A binder for this site on RelE, a bacterial addiction module toxin, has to cover greasy side chains while living with the charged ones beside them. Phenylalanine, leucine and tryptophan share the surface with arginines and acidic residues, spread over a helix, a strand and nearby loops.

The target sequence: MRLRIKKSAKKELLSIDADDAFFAVIRVILALAEEPRPRGYDKVEGREGHFRVWAGRDYRVIYSIDTENREVIIEGVRKKDKKTYK

The starting nanobody: QVQLQESGGGLVQAGGSLRLSCTTSGFTFSINVLSWFRQAPGEEREFVGEIDGFIGSTRYADSVKGRFTISRDNAKNTFYLQMNSLKTEDTAVYYCARRQVGTGGSYDLSNYDPWGQGTQVTVSS

This is the structural model for those sequences.
């Protein structure tokens, strides 16, 4: 499938400081074009047609699938923070 | 069909070296994470090491760090486990596996599919 990245998601991707995390996220995004529903995917609750996957240790990629246009649309790249007060 | 096949196992003296190969097919090698596991009789499969097919970075279990090295040949869709300074404790069936996309960072066996059939490594004293 073709890849498209929303402007906001591209900004989030480019803001990743650690190189290993940055490239792990890119690798996962590329893999979604080959297999848009990999075993590790979840549906995003309350947002039909939206999915999420882990990328590296700390990141999630949020995406949608446009079946009509055969596109995977990267909607967000977000760090999953643990509470730091522990 | 996605497939992995190990080769290169055998009998080796302690202190010796052996190189295992894992040939892959049915997926794009360079955008996947590929791992080596091993299983001694009566034990669970344990993580040995992995390579990120995209950037070539590697990680290893503490028990093999400094002795084992993972490398790749993207043109052959193959990755390797070079095992040096082998110990009798390294005796096991060695498996290669692909980490499923979108799973977390744990080495839980359920995060891997497919698996190779395994190759026996026996280290004699």
């Amino acid at each position: 499938m073709r890849l498209r990245i929303k402007k906001s998601a591209k900004k989030e991707l480019l803001s990743i400081d650690a190189d290993d995390a940055f490239f792990a996220v890119i690798r996962v995004i590329l893999a979604l074009a080959e297999e848009p529903r990999p075993r590790g995917y979840d549906k995003v609750e309350g947002r039909e047609g939206h999915f999420r996957v882990w990328a590296g240790r700390d990141y999630r990629v949020i995406y949608s699938i446009d079946t009509e246009n055969r596109e995977v649309i990267i909607e967000g790249v977000r760090k999953k923070d643990k509470k730091t007060y522990k | 069909q996605v497939q992995l096949q190990e080769s290169g196992g055998g009998l080796v003296q302690a202190g010796g070296s052996l190189r295992l190969s894992c040939t892959t097919s049915g997926f794009t090698f360079s955008i996947n994470v590929l791992s080596w596991f091993r299983q001694a009789p009566g034990e669970e499969r344990e993580f040995v090491g992995e390579i990120d097919g995209f950037i070539g970075s590697t990680r290893y279990a503490d028990s093999v760090k400094g002795r084992f090295t993972i490398s790749r040949d993207n043109a052959k869709n193959t990755f390797y486990l070079q095992m040096n300074s082998l110990k009798t404790e390294d005796t096991a069936v060695y498996y290669c596996a692909r980490r499923q996309v979108g799973t977390g960072g744990s080495y839980d066996l359920s995060n891997y599919d497919p698996w190779g059939q395994g190759t026996q490594v026996t280290v004699s004293s």

Every effect here reflects how a prediction model rates the interface, so structures and outcomes alike are computed rather than measured. Each mutant is built on and compared with the current lead, and its replacements are kept only if it does better.

## V101M

Q: What happens with V101M in the binder's CDR3?

A: The predicted effect is strongly negative. Valine rests against target A31 and P38, and its backbone hydrogen-bonds to that of target G40. With methionine, the binder cannot be placed reliably, perhaps because the longer chain lacks room.

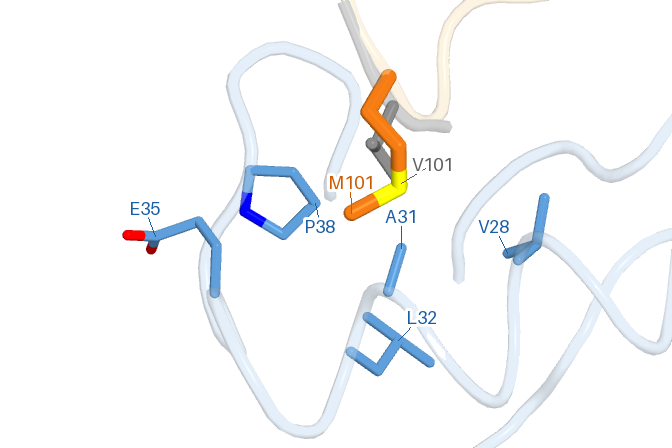
V101M, with the old side chain gray, the new one orange and target residues, including A31 and P38, blue. Dashes in these pictures mark polar contacts in a single prediction; the text follows the consensus of the predictions, so the two can differ.

## V33L, Q100W and G102F

Q: How does V33L in CDR1 fare alongside Q100W and G102F in CDR3?

A: Together they have a negative predicted effect. Binder V33 contacts target R27, Q100 contacts target R39, and G102 shares a backbone hydrogen bond with target W54. Each replacement adds bulk, but the mutant's placement is uncertain and none can be singled out.

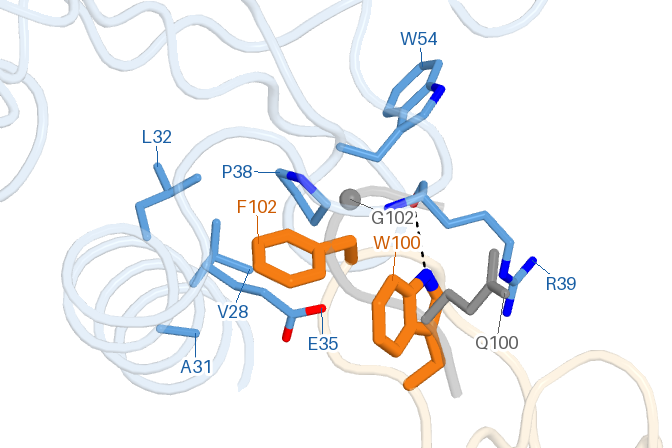
G102F and Q100W near target P38, R39 and W54.

## V33M, V101A and T103G

Q: What about combining V33M, V101A and T103G?

A: This mutant's predicted effect is strongly negative. It alters the valines that meet target R27, A31 and P38, plus a CDR3 threonine that grazes target G40 and W54. No dependable complex emerges to show which matters.

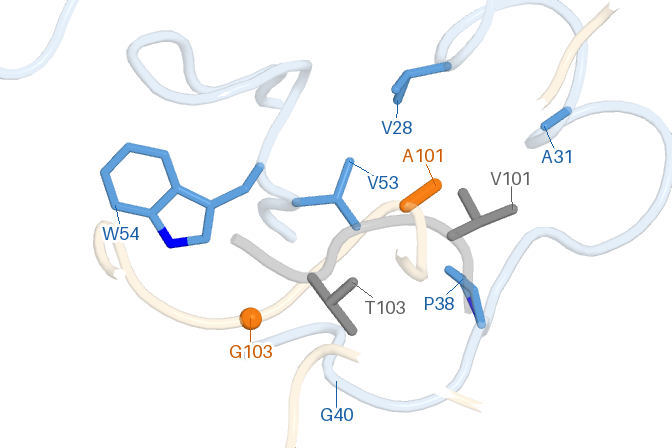
V101A and T103G near target A31, P38, G40 and W54.

## I31E, F54Y and Q100I

Q: What do I31E in CDR1, F54Y in CDR2 and Q100I do?

A: They produce a large negative predicted effect. Binder I31 lies against target L30, A31 and E34, and F54 against target F23, I26, R27 and L30. Added polarity may suit this largely greasy helix face poorly, but the neighbor of target R39 changes too, and the new contacts are unresolved.

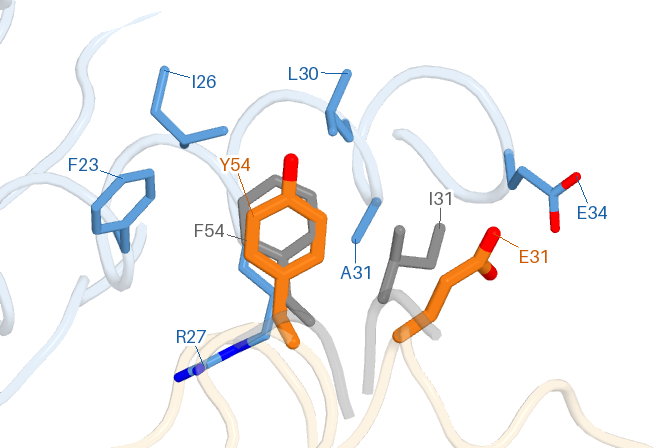
F54Y and I31E beside target F23, L30 and E34.

## F54A

Q: What follows from F54A alone?

A: The predicted effect is strongly negative. Alanine removes the ring that covers target F23, I26, R27 and L30, and the binder has no clear position. That nonpolar patch probably needs a large partner.

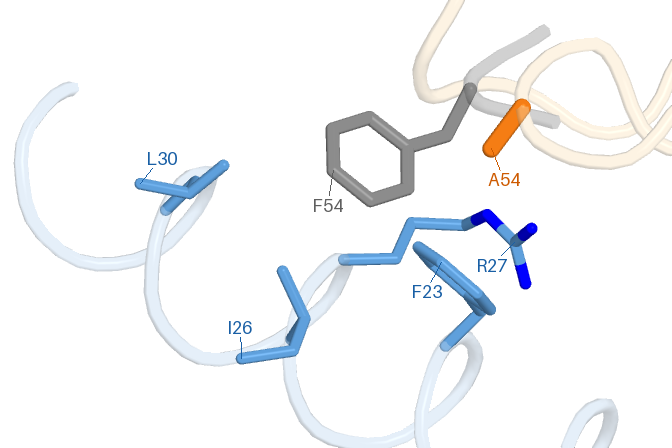
F54A beside target F23, I26, R27 and L30.

## I31V

Q: How does the binder respond to I31V?

A: The predicted effect is about neutral, so isoleucine stays. Valine, one carbon smaller, keeps target A31 but loses L30 and E34, apparently at little cost.

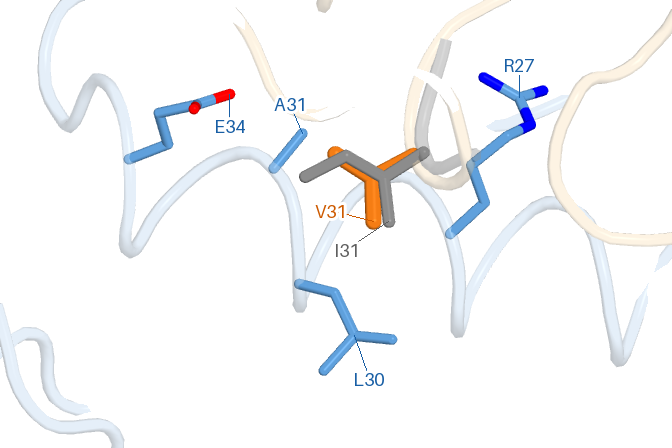
I31V beside target L30, A31 and E34.

## F54V, G102N and G104E

Q: What comes of F54V with G102N and G104E in CDR3?

A: A large negative effect is predicted. The ring against the target helix disappears, as do both glycines near target W54, leaving no trustworthy arrangement. Losing the ring could suffice, as F54A suggests, but this mutant cannot establish that.

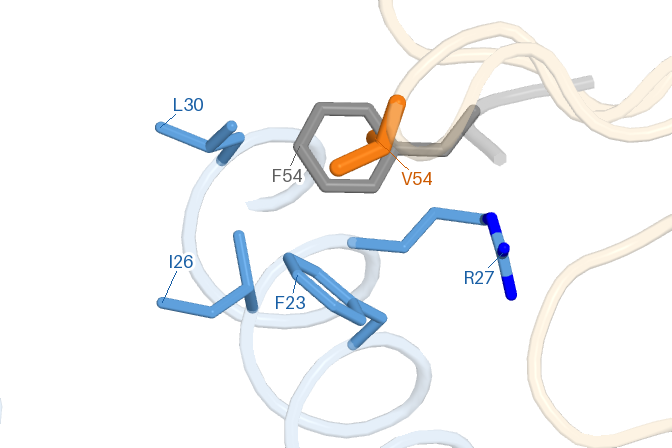
F54V beside target F23, I26, R27 and L30.

## I31L

Q: What does I31L change?

A: The predicted effect is strongly positive, and this mutant becomes the current lead. Leucine meets target L30, A31 and E34 just as isoleucine does, so the contacts alone do not explain the gain. Branching farther from the backbone may let it fit the helix better.

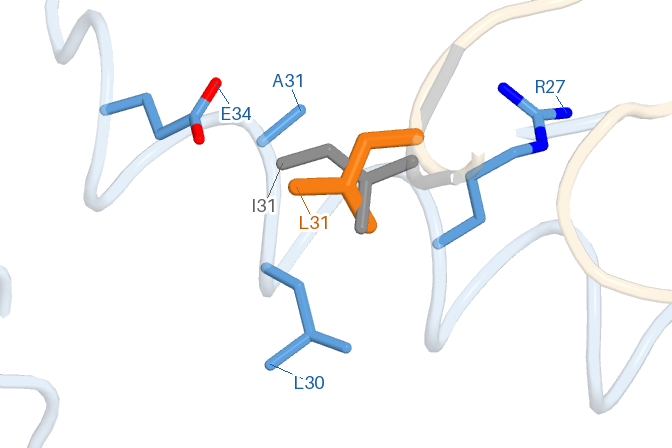
I31L beside target L30, A31 and E34.

## D52W

Q: How does D52W in CDR2 fare?

A: Its predicted effect is strongly negative. Aspartate sits against target R27 and forms a salt bridge with it. Tryptophan trades that charge for bulk, and either change could explain why the binder no longer settles convincingly.

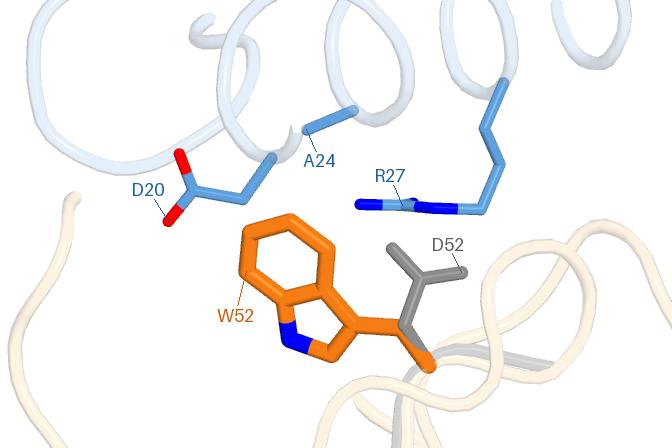
D52W laid onto the earlier design's pose, near target D20, A24 and R27.

## L34Y, I55G and G104R

Q: What happens with L34Y, I55G and G104R, one in each CDR?

A: The predicted effect is positive, and all three join the current lead. Binder position 34 has no stable target contact either way, while I55G gives up most of its contact with target F23. Where glycine only skims target W54, R104 lies against it and hydrogen-bonds to the backbone of target R57.

Binder G105 also gains a backbone hydrogen bond with target G56, although binder R99 now sits near the like-charged target R27. The new bonds plausibly drive the gain, but the replacements are not tested separately.

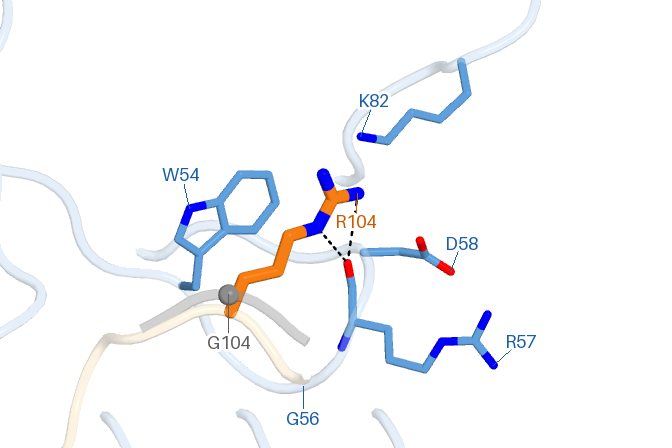
G104R near target W54, G56 and R57.

## N32Y

Q: What about N32Y in CDR1?

A: Here the predicted effect is strongly negative. Asparagine only brushes target R27, yet tyrosine leaves the binding geometry uncertain. The ring may be hard to accommodate in the existing orientation.

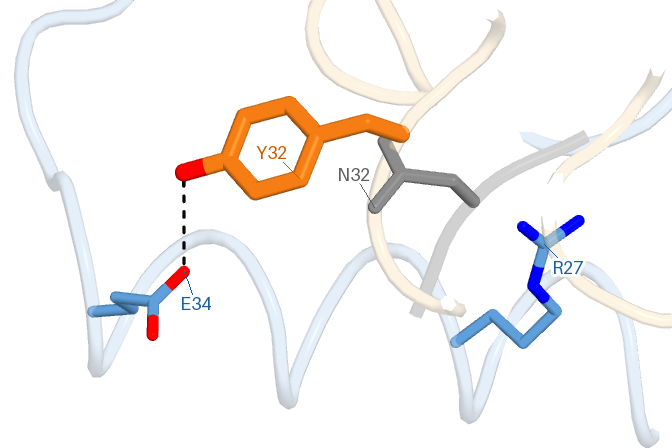
N32Y near target R27 and E34.

## N32Y, R104P and G105R

Q: And if N32Y comes with R104P and G105R?

A: The combination has a strongly negative predicted effect. The binder shifts, with Y32 reaching target R27, A31 and E34. Proline loses the arginine's hold on target W54 and R57, and R105 swaps the bond to target G56 for a position near the like-charged R57. Binder F54 also leaves target F23 and I26, so the new contacts seem poor compensation.

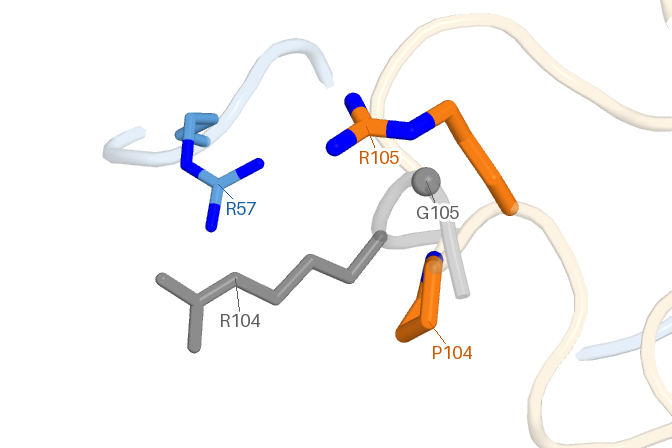
R104P and G105R near target R57, with the old binder laid onto the new pose.

## T103G

Q: What does T103G do by itself?

A: It has a large negative predicted effect. Threonine only grazes target G40 and W54, and glycine still grazes W54. The main losses lie elsewhere: binder V101 and R104 lose their hydrogen bonds to target G40 and R57, and binder D52 sits less snugly against target R27. Threonine may hold CDR3 in shape where flexible glycine cannot.

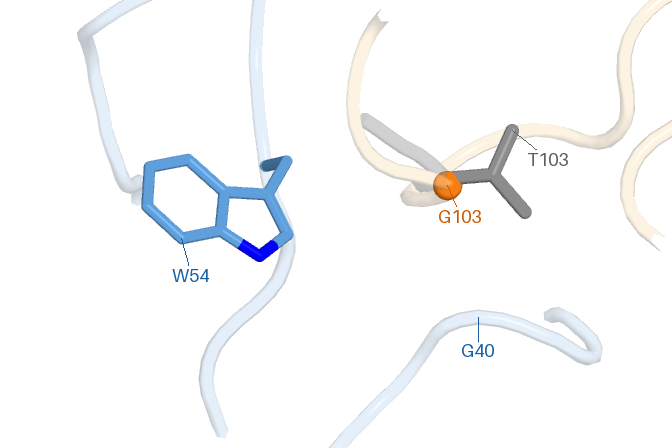
T103G near target G40 and W54.

## D52G, G102M and R104M

Q: How do D52G, G102M and R104M fare together?

A: Their predicted effect is strongly negative. They remove the charge paired with target R27, the glycine bonded to target W54 and the arginine reaching target R57. Any could contribute, and the resulting complex is too uncertain to interpret.

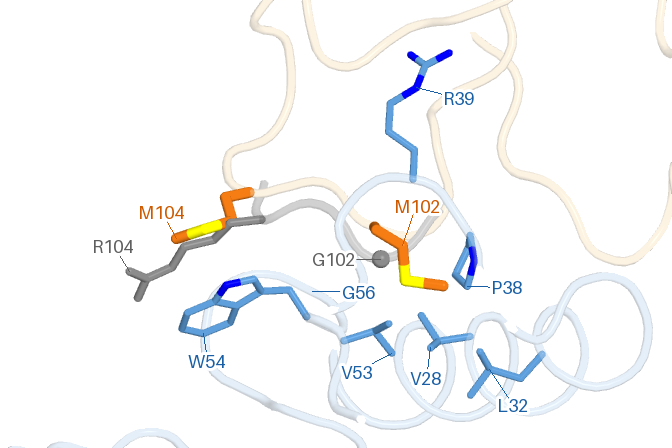
R104M and G102M near target V53, W54 and G56.

## R104Y

Q: What follows from R104Y?

A: A negative effect is predicted. Tyrosine keeps contact with target W54 and adds target K82, but the hydrogen bond to target R57 goes, as does binder G105's bond to target G56. Those bonds appear to outweigh both the new contact and the separation of binder R99 from target R27.

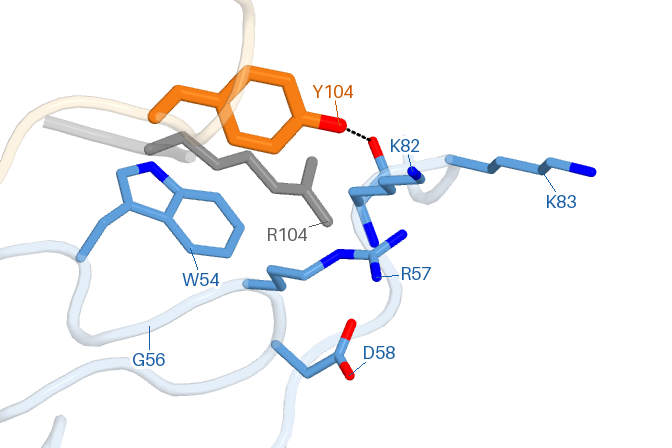
R104Y near target W54, G56, R57 and K82.

## L31V, G102I and R104S

Q: What comes of L31V, G102I and R104S?

A: The predicted effect is strongly negative. Side chains that reach target L30, A31, W54 and R57 get shorter, while a branched residue replaces the glycine bonded to W54. Without a reliable placement, the causes remain entangled.

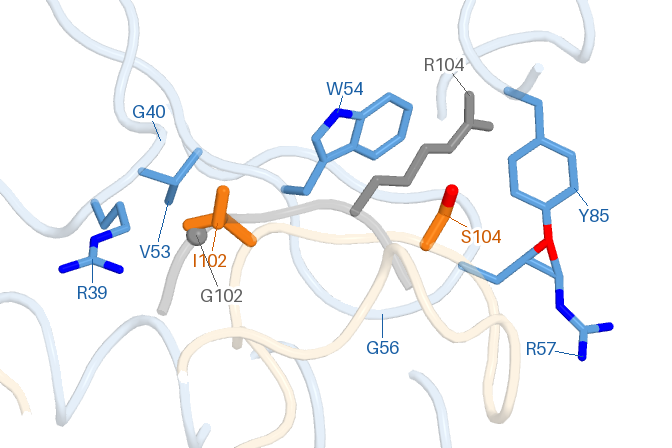
G102I and R104S near target V53, W54 and R57.

## N32E, D52Q and F54M

Q: What happens with N32E, D52Q and F54M?

A: This set has a large negative predicted effect. The binder shifts, with E32 taking over the salt bridge to target R27 and Q52 moving to target D20. Of the ring's former partners, M54 keeps only target F23. Binder L31 leaves target L30 and A31, and binder T28 loses its hydrogen bond to target E34. A relocated salt bridge apparently cannot make up for all this.

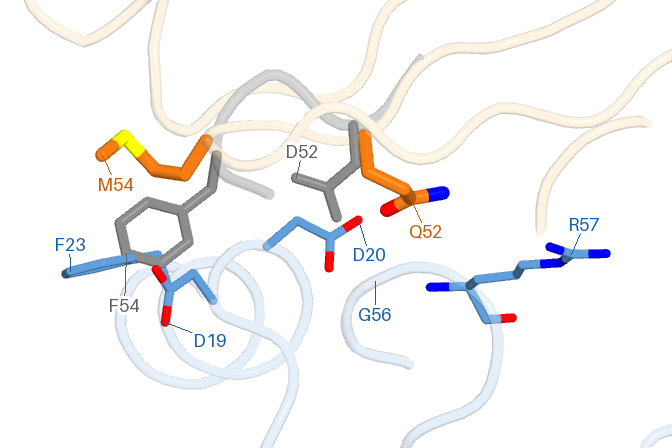
F54M and D52Q near target D20 and F23, with the old binder laid onto the new pose.

## What this target wants

The best design carries I31L, L34Y, I55G and G104R. It is predicted to be far better than the start, with a confidently modelled interface.

Its sequence: QVQLQESGGGLVQAGGSLRLSCTTSGFTFSLNVYSWFRQAPGEEREFVGEIDGFGGSTRYADSVKGRFTISRDNAKNTFYLQMNSLKTEDTAVYYCARRQVGTRGSYDLSNYDPWGQGTQVTVSS

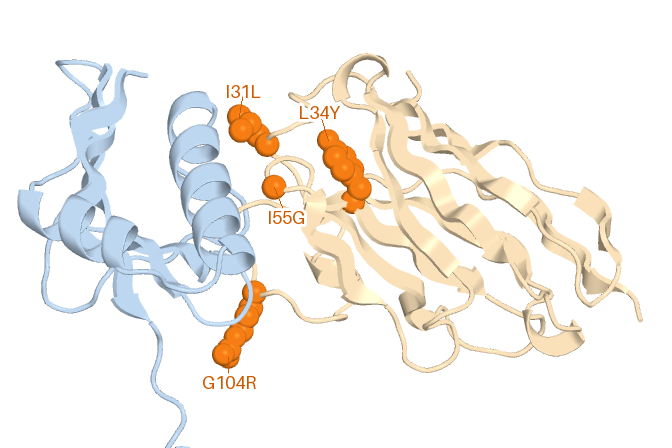
The final complex, with the target pale blue, the binder pale orange and side chains that differ from the start as orange spheres.

Along the target helix, the predictions favor nonpolar cover with polar partners alongside. Binder F54 spreads its ring over target F23, I26, R27 and L30, and leucine at binder position 31 suits target L30 and A31 better than isoleucine or valine. A short acidic residue, binder D52, pairs with target R27. Binder T28 hydrogen-bonds to target E34, though it is never varied.

Along the strand and loops, they favor a CDR3 that bonds to the target's backbone. That means compact V101 at target G40, glycines at 102 and 105 facing target W54 and G56, and R104 lying along target W54 to reach R57. Binder T103 is worth keeping despite its light contact.

The predictions argue against stripping the ring from binder position 54, putting large aromatics at 32 or 52, lengthening 101 to methionine or loosening 103 to glycine. Every mutant that replaces G102 also fares worse, though always with other replacements present.